Side-chain replacements in a minibinder against a Bacteroidota ATPase

The target was an ATPase AAA-type core domain-containing protein from Bacteroidota.

Target sequence: MDNFINYVEINNFKSIRHLELSDFKRINLFIGRPNVGKSNLLEALSLFSLPYLWENSPRKLTEIIRLESQRELFYEGDTSKGISIRVGLMGIQDIRENCHIDFNRQTGGLNAEIFVSRRDNNKLNFDEYRSHSGFSPDSSYIVQYTIDQKFKLSDYFGTESRHFINYIKRYEFSPRVKYKELKIPFLQPPFGSNMLYVLELMPKLKEVYAQWFRQYGLRLVSDLSSQSLKILKDKGDEVFLLPYSSIADTLQRIIFYKTAVASNENSVLLFEEPEAHAYPPYIAEFTQEVIRSVTNQFFIVTHSPLIVNDFLEGSIDDLAIFMVDFKDGQTVAKPLTRDEIKEVHQYGVDLFFNNEAYLS

Starting binder sequence: GLSEEETKRFMFLQYLADRANREGDKAKEEFLLRQIYRLVGPNASFEEYLRLQLENVGRYEFTDEAVAEQERIIEAAQ

All structures were predicted, and every outcome was computed from them rather than measured.

Step 1 tested D18H/L54Y. Binder D18 hydrogen-bonded to the backbone of target D249, close to its like charge, and L54 lay among target F213, Y216, L218 and L251. Predicted affinity fell sharply. No reliable binding pose emerged; tyrosine may have been too bulky for the leucine's pocket, although the loss of D18 could also have mattered.

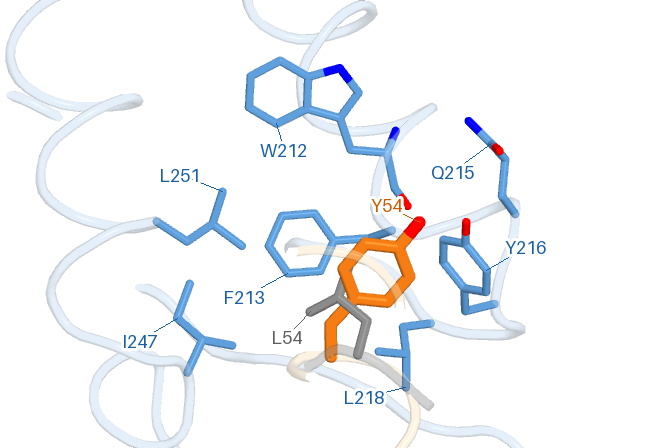
L54Y overlaid on the earlier pose near target F213, Y216, L218 and L251, with the old side chain gray, the new one orange and target residues blue. Here and below, any dashes link polar atoms that lie close in one sampled model; the text counts only contacts that most of the models share.

Step 2 introduced E47K/L54A, changing the same leucine and a glutamate that grazed target Y216. The pair was predicted to be severely damaging. The binder could not be placed with confidence, plausibly because alanine left the hydrophobic pocket largely empty.

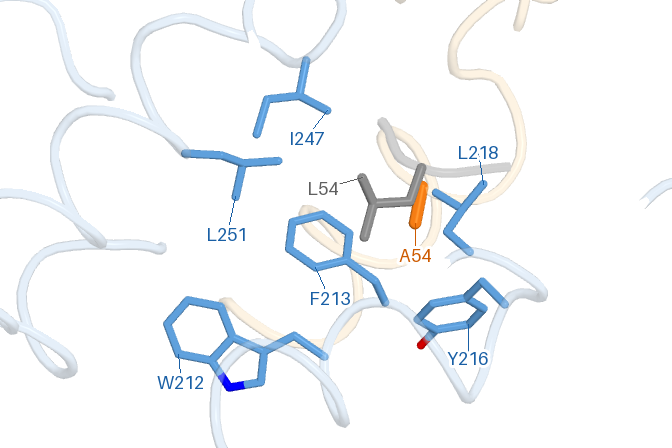
L54A among target F213, Y216, L218 and L251.

Step 3 made K26R/F46Y. Binder K26 had no consistent target contact, whereas F46 rested against target W212, Y282 and E285. The variant was a far poorer predicted binder than the starting design. Its pose was uncertain; the added hydroxyl may have suited this mostly aromatic patch poorly, but neither replacement was tested alone.

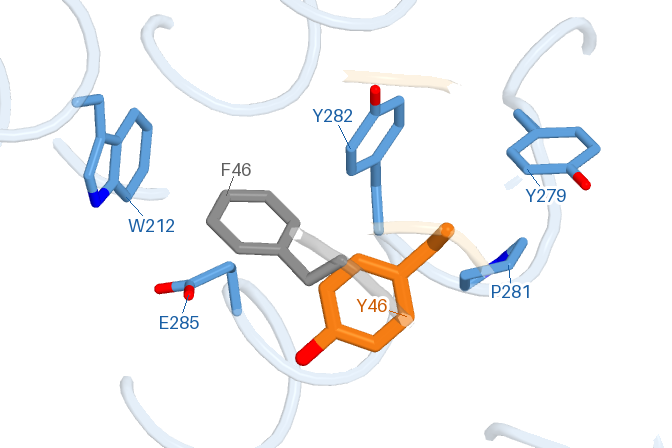
F46Y beside target W212, Y282 and E285.

In step 4, E29S/L54W replaced the pocket leucine and a glutamate hydrogen-bonded to target H277. This was expected to hurt greatly. No dependable complex was modelled. Tryptophan may have overfilled the pocket, and serine may have been too short to reach the histidine.

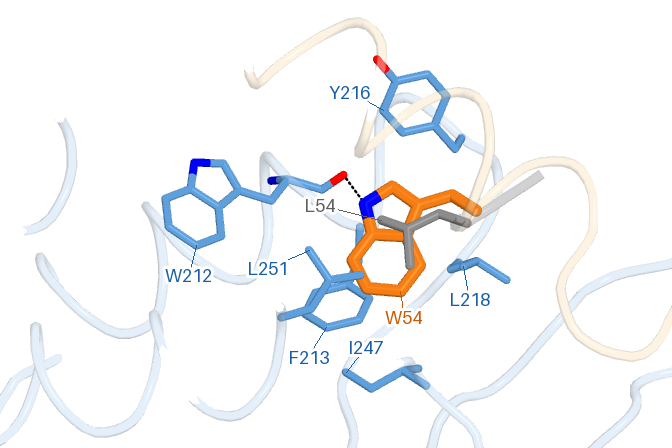
L54W among target W212, F213, Y216 and L251.

Step 5 tested Y37E/Q70G, in binder helices 2 and 4, where neither original residue steadily touched the target. Predicted affinity rose, and the variant became the running best. E37 brushed target P280, while G70 made no lasting contact. Elsewhere, binder D18 gained contact with target A248, R22 gained a backbone hydrogen bond with target R176, and N21 moved its hydrogen bond from target H277 to D249. The benefit may therefore have been indirect, through a resettling of helix 1.

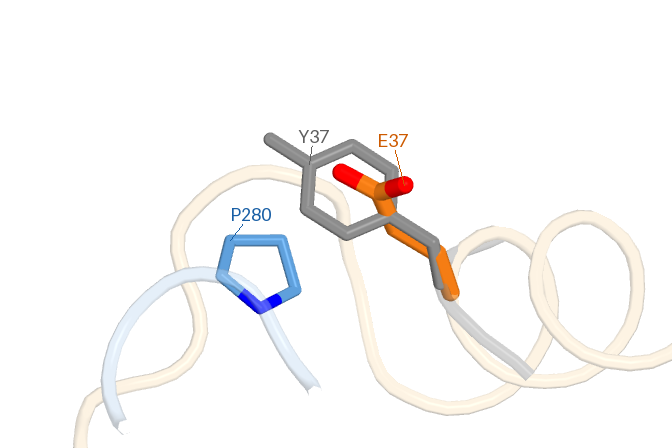
Y37E near target P280.

Step 6, R51D/L54E, put acids in place of the pocket leucine and an arginine lying against target Y216. The combination was computed to be highly unfavorable. It yielded no trustworthy pose, consistent with the cost of burying a carboxylate among nonpolar side chains.

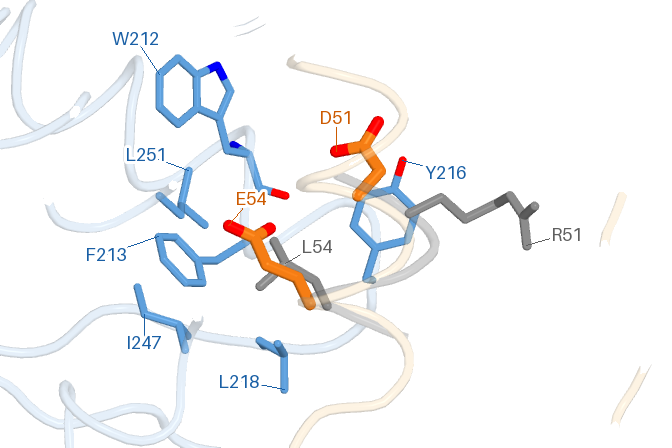
R51D/L54E overlaid on the earlier pose near target F213, Y216, L218 and L251.

Step 7 tried L50I/L54E. Binder L50, one helical turn from L54, touched target W212, Y216 and L251. Predicted affinity dropped steeply. The binding mode was again unresolved; the glutamate shared with step 6 was a likely cause, though β-branched isoleucine may have contributed.

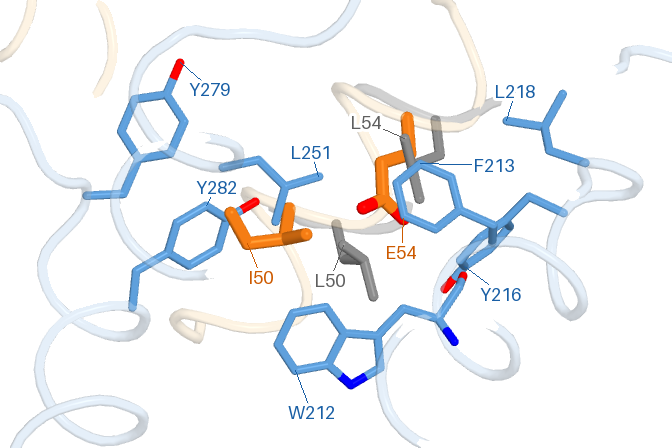
L50I/L54E overlaid on the earlier pose near target W212, Y216 and L251.

Step 8 combined E23K/E37D/E55Q. Binder E23 had no stable partner on the target, E37 skimmed target P280, and E55 leaned on target Y216. The set was predicted to be advantageous and was carried forward. K23, D37 and Q55 reproduced the earlier contact pattern, which therefore did not explain the gain.

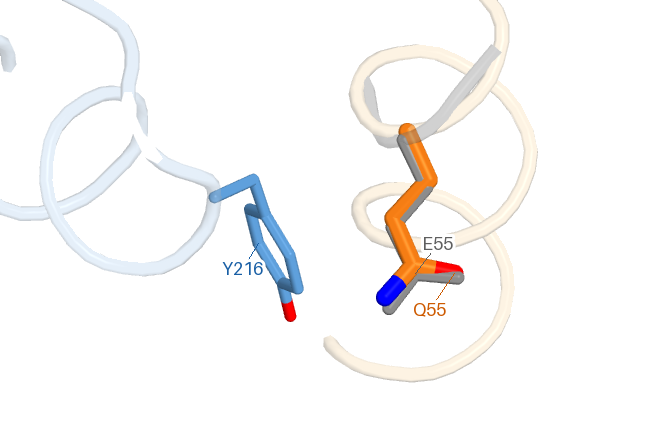
E55Q beside target Y216.

In step 9, E47D/E75A altered one glutamate at the edge of target Y216 and another in helix 4 without regular target contact. Both were predicted to be tolerated together, with no real change, and the running best stood. D47 remained marginal and A75 stayed out of contact, as suited peripheral positions.

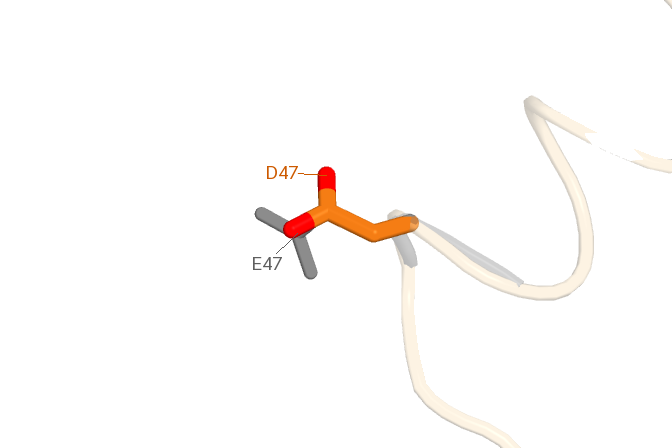
E47D, with no target residue near enough to be drawn.

Step 10 introduced E29D/Q55E. Binder E29 lay against target H277 and hydrogen-bonded to it, while Q55 touched target Y216. The result was a better predicted binder and became the running best. D29 kept both interactions with the histidine, and the restored E55 still met the tyrosine. The shorter acid may have held its bond with less flexibility, but the contacts themselves offered no explanation.

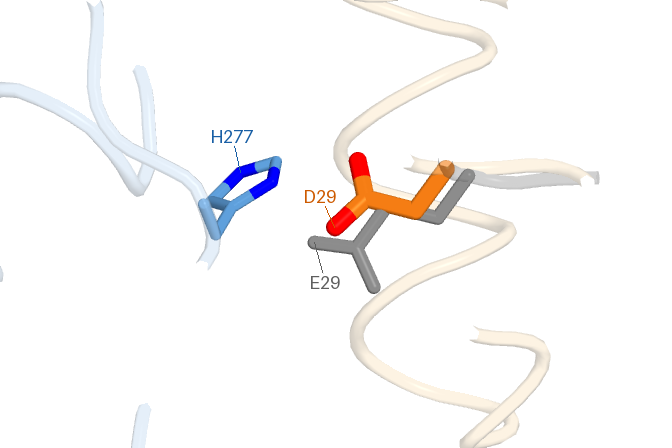
E29D beside target H277.

Step 11 made F10I/Q53L. Binder F10 rested on target Y279, and Q53 hydrogen-bonded to target T250 and Y282 while lying against Y279 and Y282. The pair was expected to hurt substantially. I10 lost steady contact, L53 touched only target A248, and binder R22 lost its backbone bond with target R176. Leucine's side chain cannot form hydrogen bonds, which probably compounded the loss of the aromatic contact.

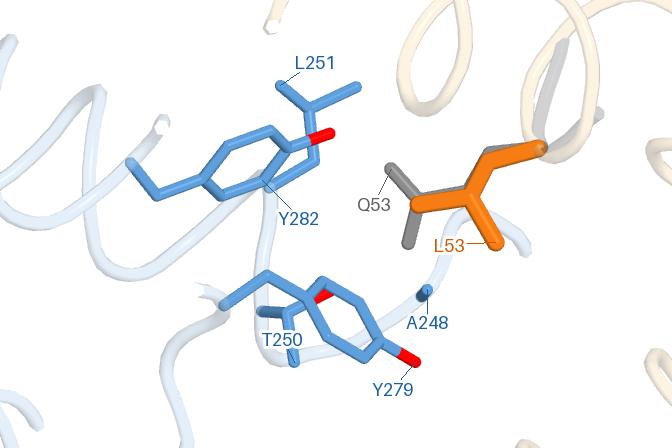
Q53L among target A248, T250, Y279 and Y282.

Step 12 tested N21F/L50M. Binder N21 touched target H277, and L50 contacted target W212, Y216 and L251. Predicted affinity was essentially unchanged, and neither replacement was kept. F21 spread across target F173, P175, D249, R253 and H277, while M50 traded target Y216 for Y282. The broader contact brought no net gain, perhaps because covering charged groups with a nonpolar ring offset the extra packing.

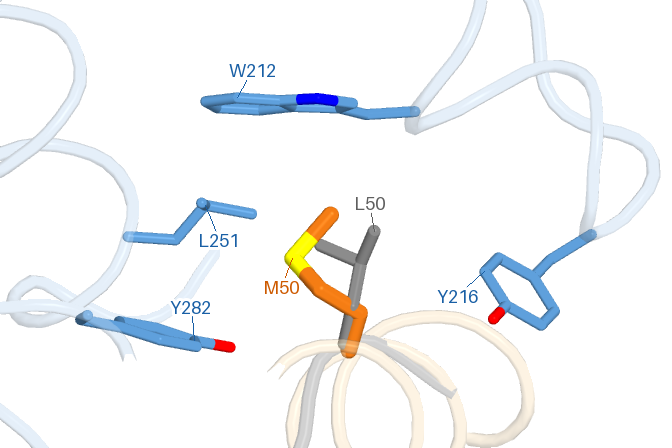
L50M among target W212, Y216, L251 and Y282.

Step 13 tried R22W/D29G. Binder R22 touched target P175, made a backbone bond with R176 and formed a salt bridge with D249; binder D29 hydrogen-bonded to target H277. The replacements were computed to be strongly unfavorable. W22 lay against target P175 and R176 without either polar interaction, and G29 scarcely reached the histidine, to which binder D18 also lost its bond. New hydrogen bonds from binder N21 to target D249, R253 and H277 apparently could not compensate, and glycine may also have weakened helix 2.

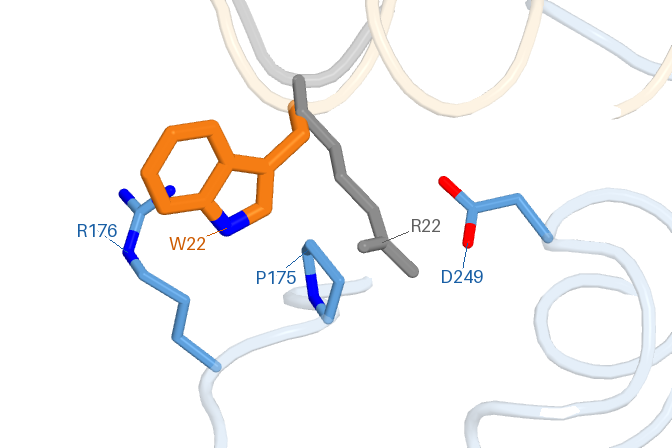
R22W beside target P175, R176 and D249.

In step 14, A17H/I36M changed an alanine that grazed target H277 and an isoleucine resting on target Y279. The variant was a much poorer predicted binder than the running best. H17 pressed against target H277, and M36 retained the tyrosine contact. Binder N21 gained a hydrogen bond to target D249 and Q53 a contact with target A248, but binder D18 lost its bond to target H277. The larger residue at position 17 may have crowded that interaction.

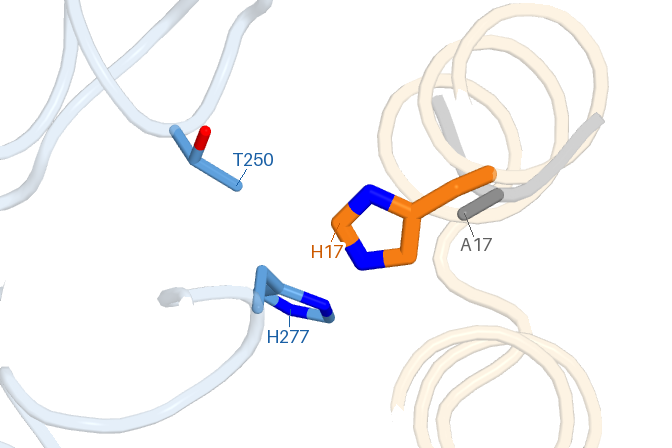
A17H near target T250 and H277.

Step 15 combined L33I/D37T/L50F. Binder L33 lay against target H277 and Y279, D37 brushed target P280, and L50 met target W212, Y216 and L251. Predicted affinity fell. Each new residue kept those partners, but binder D18, Q53 and V57 lost their contacts with target A248, Y279 and L218, respectively. The altered side-chain shapes may have shifted how the binder sat.

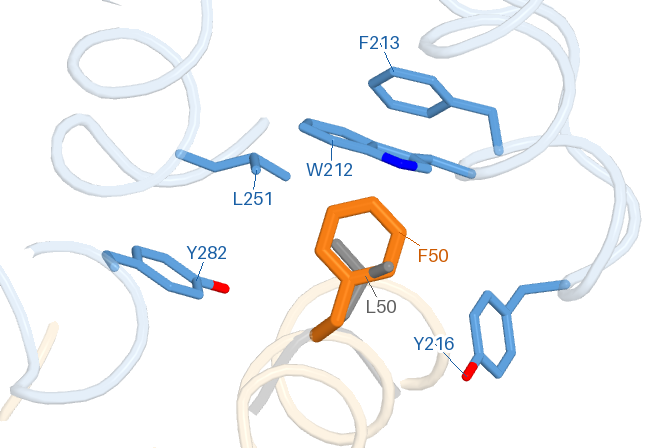
L50F among target W212, Y216 and L251.

Step 16 introduced N21R/R22E/Y49F. Binder N21 touched target H277, R22 engaged target P175, R176 and D249, and Y49 lay against target Y279, P281 and Y282. The set was predicted to be very damaging. R21 took over the salt bridge with target D249 but sat near the like charge of target R253, E22 paired with target R176, and F49 kept the tyrosine's partners. Binder D18 lost its hold on target A248 and H277, and Q53 on target Y279, suggesting that the rearranged charges disturbed more than they added.

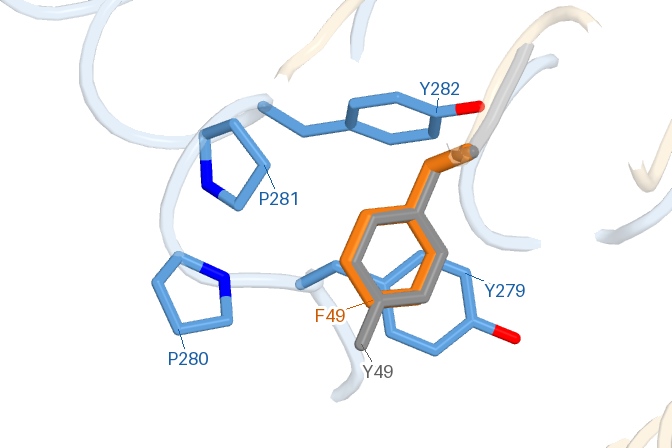
Y49F beside target Y279, P281 and Y282.

Step 17 tested Q14I/Q53M. Binder Q14 touched target A248 and hydrogen-bonded to target Y279, while Q53 bonded to target T250 and Y282. Predicted affinity fell markedly. I14 and M53 both touched target A248, and M53 still met target Y279 and Y282, but the hydrogen bonds vanished and binder F10 lost its contact with target Y279. As in step 11, nonpolar packing seemed a poor substitute for glutamine's polar bonds.

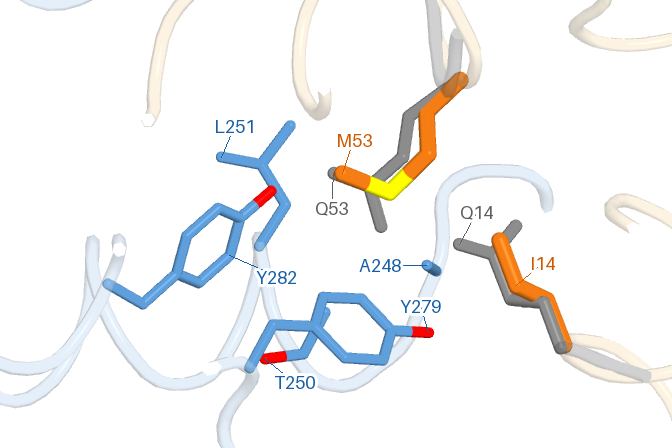
Q14I/Q53M among target A248, T250, Y279 and Y282.

The best design overall came from step 10. It carried E23K/E29D/Y37D/Q70G relative to the start and was a far better predicted binder, with a confidently modelled interface.

Final binder sequence: GLSEEETKRFMFLQYLADRANRKGDKAKDEFLLRQIDRLVGPNASFEEYLRLQLENVGRYEFTDEAVAEGERIIEAAQ

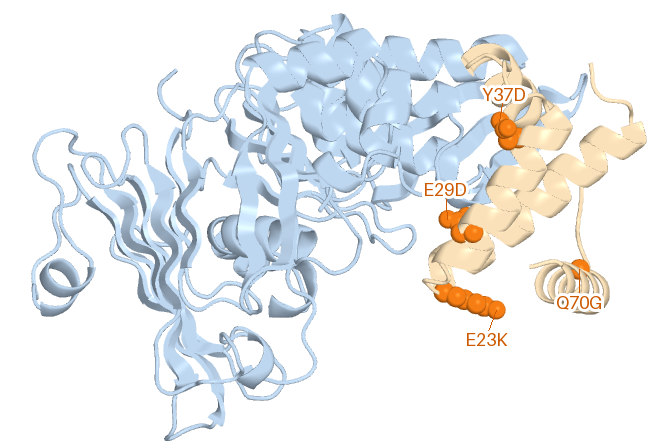
The final complex, with the target pale blue, the binder pale orange and side chains differing from the start as orange spheres.

Overall, the predictions favored a hydrophobic face along binder helix 3 and the following loop: F46 and L50 against target W212, Y49 against target Y279, P281 and Y282, V57 against target L218 and I247, and a medium-sized aliphatic residue, L54, in the pocket of target F213, Y216, L218 and L251. Binder F10, L33 and I36 added nonpolar contact with target Y279. Alongside this face, they favored polar partners: glutamines at binder positions 14 and 53 for the hydroxyl-bearing target Y279, T250 and Y282, aspartates at 18 and 29 for target H277, and arginine at 22 for target D249.

The predictions disfavored variants with aromatic, very small or acidic residues at binder position 54, nonpolar residues at 14 or 53, tyrosine at 46, histidine at 17, or no arginine at 22. Because replacements always came in groups, these assignments remained inferences. The computed gains came from peripheral or conservative replacements that preserved both the hydrophobic face and the main polar contacts.